The target is ThiS, a small sulfur carrier in thiamine biosynthesis, here from Bacillota. The binder is an antibody Fv with a heavy chain (HC) and a light chain (LC), each numbered sequentially.

Target sequence: MIIKINGKTTEIKEPLTIRGLLEEKGIKPGEIVIQYNGDIIDKNRWPEILLKENDELEILRFVGGG

Starting design: VH: QVQLQESGPGLVKPSETLSLTCTVSGGSISGIYYYWGWIRQPPGKGLEWIGSINHNGSTYYNPSLKSRVTISVDTSKNQFSLKMNSMTAADTAVYYCARIQSMESVFTDSGIIYPIDYWGQGTLVTVSS VL: QSALTQPPSVSGAPGQRVAISCTGSSAVNIEEQGVHWYQQLPRTAPKLLIYGNRIRHSGVPDRFSGSQSGTSASLVITGLQPEDEADYFCQSTYDGSIDLVFGTGTKVTVL

Co-folded model of the target and the binder:
Amino acid sequence: MIIKINGKTTEIKEPLTIRGLLEEKGIKPGEIVIQYNGDIIDKNRWPEILLKENDELEILRFVGGG
Amino acid sequence: QVQLQESGPGLVKPSETLSLTCTVSGGSISGIYYYWGWIRQPPGKGLEWIGSINHNGSTYYNPSLKSRVTISVDTSKNQFSLKMNSMTAADTAVYYCARIQSMESVFTDSGIIYPIDYWGQGTLVTVSS
Amino acid sequence: QSALTQPPSVSGAPGQRVAISCTGSSAVNIEEQGVHWYQQLPRTAPKLLIYGNRIRHSGVPDRFSGSQSGTSASLVITGLQPEDEADYFCQSTYDGSIDLVFGTGTKVTVL
Repeated sequence: MIIKINGKTTEIKEPLTIRGLLEEKGIKPGEIVIQYNGDIIDKNRWPEILLKENDELEILRFVGGG
Repeated sequence: QVQLQESGPGLVKPSETLSLTCTVSGGSISGIYYYWGWIRQPPGKGLEWIGSINHNGSTYYNPSLKSRVTISVDTSKNQFSLKMNSMTAADTAVYYCARIQSMESVFTDSGIIYPIDYWGQGTLVTVSS
Repeated sequence: QSALTQPPSVSGAPGQRVAISCTGSSAVNIEEQGVHWYQQLPRTAPKLLIYGNRIRHSGVPDRFSGSQSGTSASLVITGLQPEDEADYFCQSTYDGSIDLVFGTGTKVTVL
């Protein structure tokens, strides 16, 4: 299936939840902000949301300053 | 809720030094994900970044102002400060303190981004002869 | 001239759509540095609307949206409301630095 992550078209070869996507991509430890189809979603929703065709994700991580 | 509050004199004489302090409440100035910045806005004009400081005391200054600006942090008081030497009428502006987030995009080759998530209410500083 | 250029003003009637552009010079690579948007209501401090090109800050209505393509970013306001009459600034950083740069600003007028 095809989704957009941070404005870039991305192919996903199998059905994944948002948590499943983060695990597959090896997301580094730290605080993460996710916007799913225009809505900011809490961490407790990540395992509940199954990604579908043409979904749009914005995913940012806090990093150390300096 | 994090809140930022500027304090200092609203009137400064020409050639004198401006000294402002920003008090941070509802959060710690020692957070590793933040820079603490000063921004100014002349009346009816746009926004100008003056400089920033991180929790370690590393400073970053607008090159056009660098020769007369000093930013410092006092973690024991949860405050950071601006000193600007040799004030002129052109320096009349509203001065804001700000919290700057440090963030990166995940899954893409993009740089670190620096949005400002909290602004102080601003304090007008007038330079009057 | 300016590192981030915006139109000086845009206007629309209530319920209409307005768009504000923010164009980076060679000194600002908005493709890598991202663009953030601030609303400044009359006589108030700016407040964050959109960050990372497209993420709405907490409490911002969904009629505000952002996009970025090439050297240009855009803030769109749909369903324009009288309370949207304000100044809007984009912000990024100079390439290879943490030095903040603000756009020239856009006044939105609601007719």

All structures and effects on binding described here come from a prediction model, with no laboratory measurement behind them.

The starting design lays CDR-H3 along the target's final strand and tail, with backbone hydrogen bonds from HC Val106, Glu104 and Ser102 to target Ile59, Arg61 and Val63, respectively. CDR-H1 and CDR-H2 meet the glycines at the tail's tip, while CDR-L2 lies against target Gln35, Glu58 and Leu60. Residues labelled HC or LC belong to the binder. Each variant is compared with the baseline, the best design so far.

Q: What does LC G52D do in CDR-L2?

A: It is expected to reduce affinity. LC Gly52 only grazes target Leu60, whereas aspartate packs against it. Pressing a charged group against a hydrophobic side chain probably costs more than the contact returns.

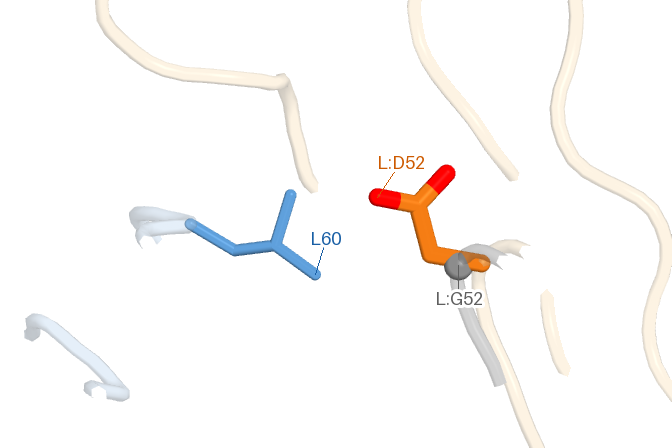
LC G52D beside target Leu60, with the old side chain in gray, the new one in orange and the target in blue. These views use one predicted model apiece and draw its polar contacts as dashes; the discussion ignores those that don't recur across predictions.

Q: How does HC N54S, in CDR-H2, fare?

A: Predicted affinity stays about the same. HC Asn54 hydrogen-bonds to the backbone of target Gly65, and the shorter serine makes no lasting contact. This bond to the tail seems to contribute little.

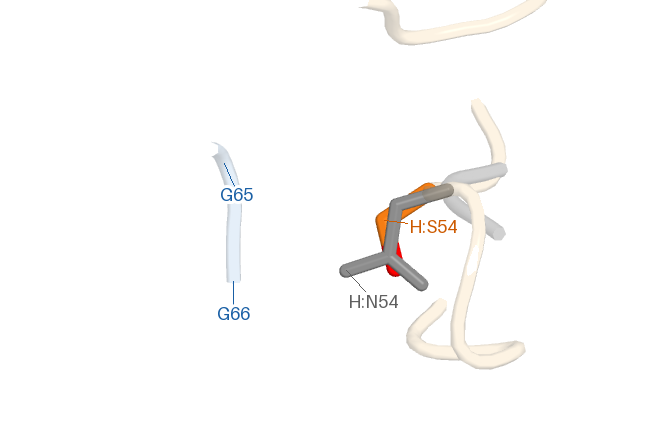
HC N54S with target Gly65 and Gly66.

Q: What follows from LC R54M in CDR-L2?

A: This mutation is expected to reduce affinity sharply. LC Arg54 forms a salt bridge with target Glu58 and a hydrogen bond to the backbone of target Asn6. Methionine loses both, although it keeps the packing on Glu58 and the backbone bond to target Gln35. A long side chain apparently cannot substitute for arginine's charged tip.

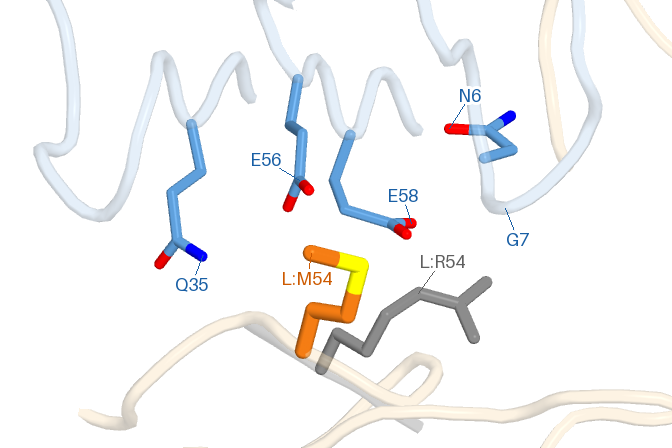
LC R54M with target Asn6, Gln35 and Glu58.

Q: What happens with HC M103I in CDR-H3?

A: It is expected to reduce affinity greatly. HC Met103 rests on target Leu60 and Phe62. With isoleucine, the model cannot place the binder reliably, so the new contacts are unknown. Both residues are hydrophobic, which suggests that methionine's flexible, unbranched shape matters.

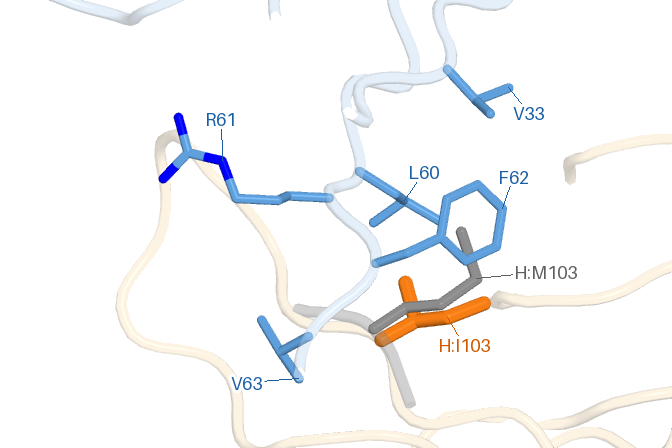
HC M103I with target Leu60, Arg61 and Phe62.

Q: And HC M103R, at the same position?

A: Here too, a large loss of affinity is expected, and the binding arrangement is uncertain. Arginine is long and flexible, but would bring a charge to the hydrophobic patch of target Leu60 and Phe62. The site may require both methionine's shape and its nonpolar character.

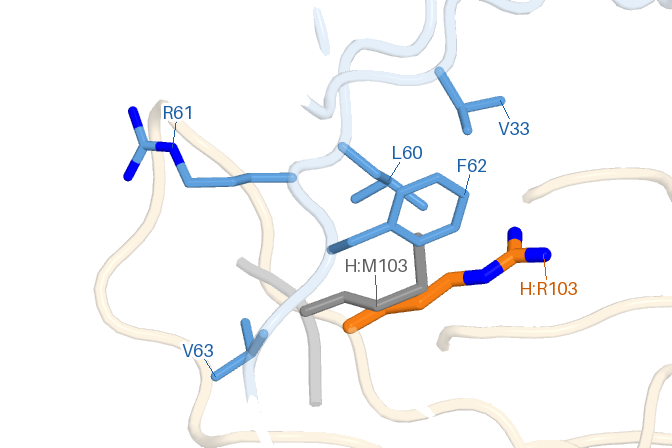
HC M103R with target Leu60, Arg61 and Phe62.

Q: What is the effect of HC I32L in CDR-H1?

A: Affinity is expected to hold steady. Either residue bonds to target Gly65 backbone to backbone, which plausibly explains the tolerance. Neighboring HC Tyr33 gains a hydrogen bond to target Glu31, without evident benefit.

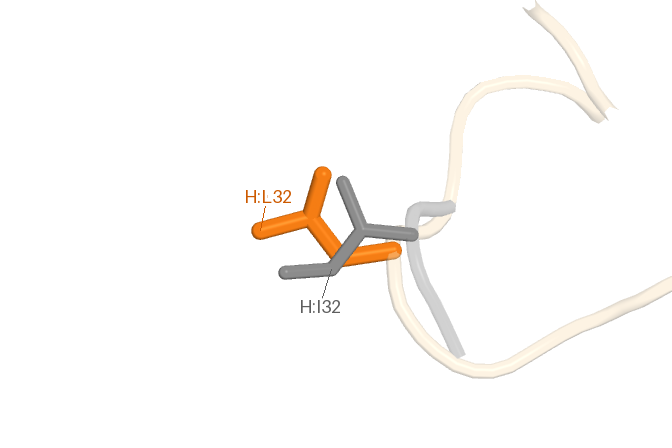
HC I32L, with no target residue near enough to be drawn.

Q: How does HC S105M, in CDR-H3, compare?

A: It is expected to enhance affinity, and it joins the baseline. Serine's hydrogen bond to target Asn6 gives way to methionine packing on target Leu60. Elsewhere, HC Ser102, Val106 and Thr108 stop packing on target Val63, Leu60 and Lys8, respectively. Covering the leucine with a long nonpolar side chain seems to outweigh these losses.

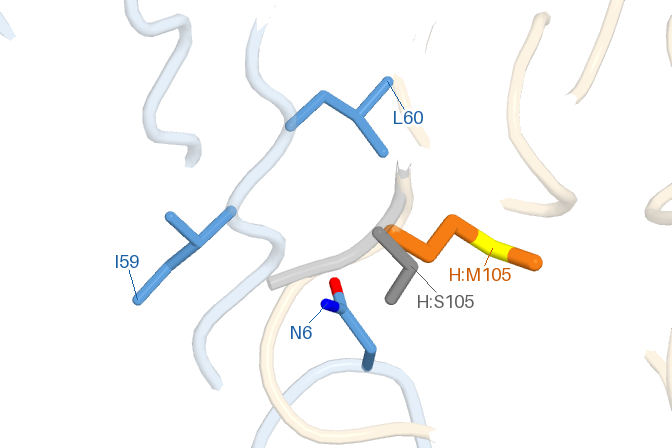
HC S105M with target Asn6, Ile59 and Leu60.

Q: What does LC R54G do in CDR-L2?

A: The variant is expected to reduce affinity. Glycine keeps the backbone bond to target Gln35, but loses both the packing and the salt bridge with target Glu58. Methionine also lacks that bridge, pointing to the charge pair as important. The contacts do not explain why methionine's predicted loss is larger, and the baselines differ.

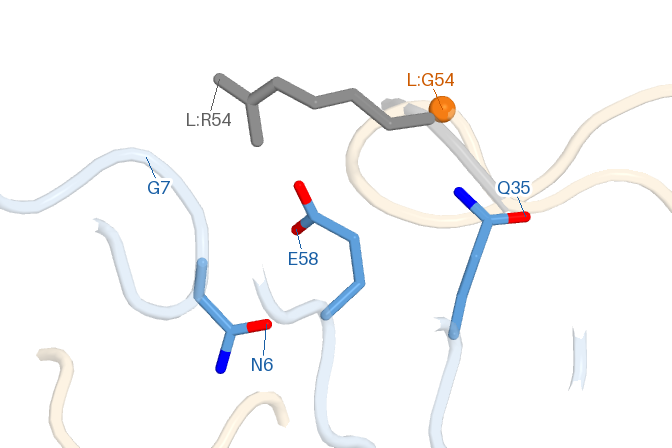
LC R54G with target Asn6, Gln35 and Glu58.

Q: What comes of LC I55V in CDR-L2?

A: This change is expected to enhance affinity and is carried forward alongside HC S105M. In the baseline, LC Ile55 packs on target Val33, Gln35, Glu58 and Leu60, while valine keeps only Glu58 and Leu60. The smaller side chain may ease crowding, though the contacts alone do not account for the gain.

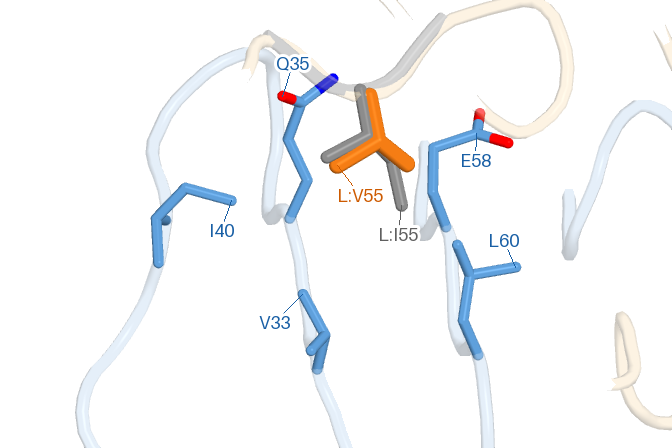
LC I55V with target Val33, Gln35, Glu58 and Leu60.

Q: How does HC P115F, in CDR-H3, turn out?

A: No clear change in affinity is expected. Neither residue stays in touch with the target. HC Met103 gains packing on target Val33 and Arg61, and HC Phe107 on target Ile59, but these indirect shifts bring no apparent advantage.

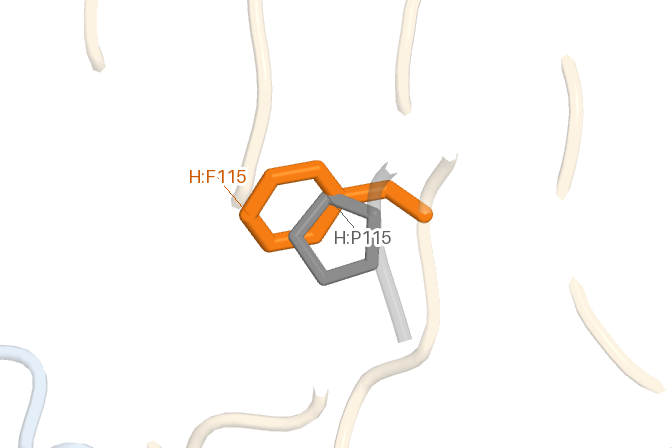
HC P115F, with no target residue within drawing range.

Q: What does HC N54S do on the present baseline?

A: Again, predicted affinity hardly moves. This CDR-H2 asparagine now only brushes target Gly65 and Gly66, so there is probably little to lose when serine lets go of them.

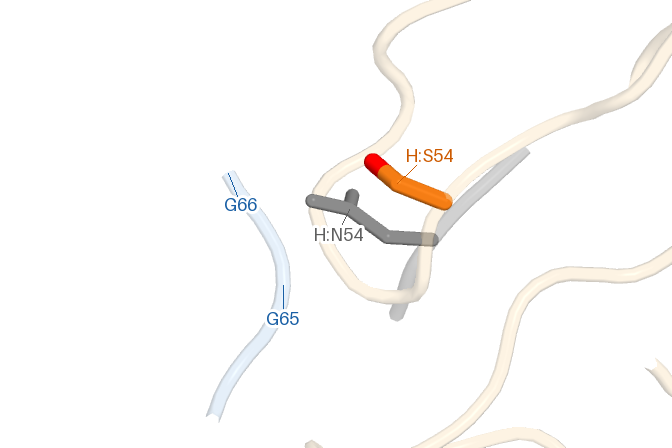
HC N54S with target Gly65 and Gly66.

Q: What happens with HC F107L in CDR-H3?

A: It is expected to leave affinity much as it is. Leucine packs on target Ile5, Lys25 and Ile27, just as phenylalanine does. This patch appears to accept hydrophobic bulk without requiring an aromatic ring.

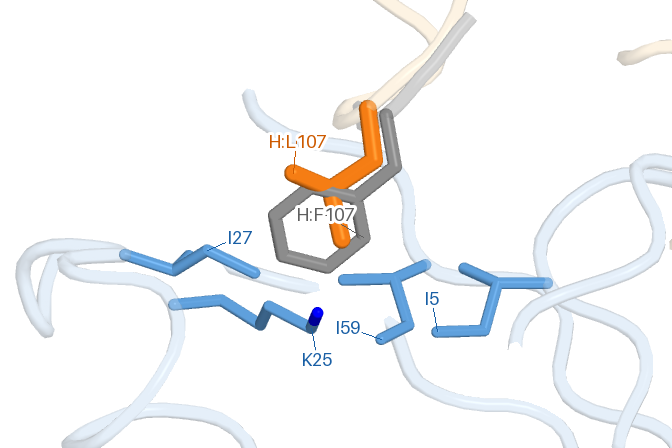
HC F107L with target Ile5, Lys25, Ile27 and Ile59.

Q: What is the result of HC N56R in CDR-H2?

A: Expected affinity is essentially unchanged. Asparagine has no consistent target contact, and arginine only just reaches target Gly66, probably too loosely to matter. HC Ser102 and Thr108 pick up packing on target Val63 and Asn6, respectively, to no evident effect.

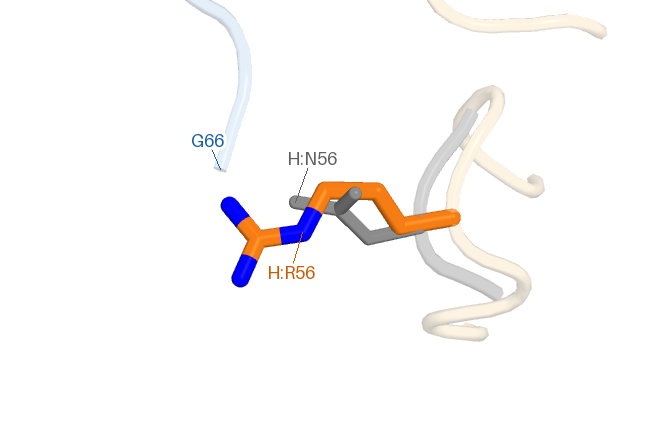
HC N56R with target Gly66.

Q: How does HC S102Y, in CDR-H3, fare?

A: Tyrosine here is expected to reduce affinity. It keeps the backbone pairing with target Val63 and packs along Val63, Gly64 and Gly65, but loses the hydrogen bond from serine's side chain to the Val63 backbone. HC Ile32 gains packing on target Gly64, while HC Tyr35 and Met105 lose theirs on target Gly65 and Asn6, respectively. The ring may disturb a fit that suits a small hydroxyl.

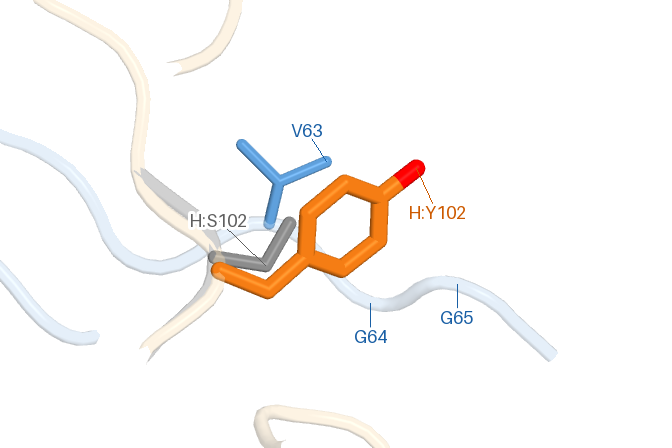
HC S102Y with target Val63, Gly64 and Gly65.

Q: What follows from HC Q101E in CDR-H3?

A: Affinity is expected to remain similar. Glutamine and glutamate both pack on target Phe62, so their shared shape seems to matter more than charge.

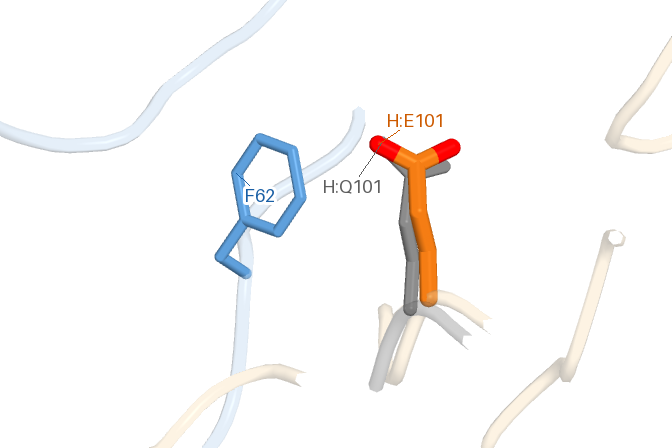
HC Q101E with target Phe62.

The best design carries HC S105M and LC I55V. Its interface is confidently modelled, and it is expected to bind far more tightly than the starting design.

Final design: VH: QVQLQESGPGLVKPSETLSLTCTVSGGSISGIYYYWGWIRQPPGKGLEWIGSINHNGSTYYNPSLKSRVTISVDTSKNQFSLKMNSMTAADTAVYYCARIQSMEMVFTDSGIIYPIDYWGQGTLVTVSS VL: QSALTQPPSVSGAPGQRVAISCTGSSAVNIEEQGVHWYQQLPRTAPKLLIYGNRVRHSGVPDRFSGSQSGTSASLVITGLQPEDEADYFCQSTYDGSIDLVFGTGTKVTVL

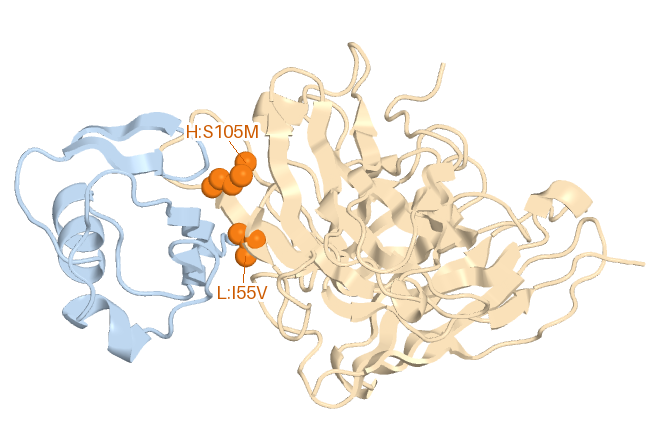
The final complex, with the target in pale blue, the binder in pale orange and the side chains that differ from the start as orange spheres.

For this target, the predictions favor a CDR-H3 that pairs with the backbone of Ile59, Arg61 and Val63, with nonpolar cover over Leu60 and Phe62. That cover comes from methionines at HC 103 and 105 and a compact valine at LC 55. They also favor arginine at LC 54 opposite target Glu58, serine at HC 102 beside target Val63, and phenylalanine or leucine at HC 107 against target Ile5 and Ile27. The salt bridge from HC Glu104 to target Arg61 is retained, though no variant tests it, and the CDR-H2 positions near the tail's tip appear forgiving.

The predictions argue against aspartate at LC 52 next to target Leu60, isoleucine or arginine at HC 103, a bulky ring at HC 102, and giving up the charge pair with target Glu58.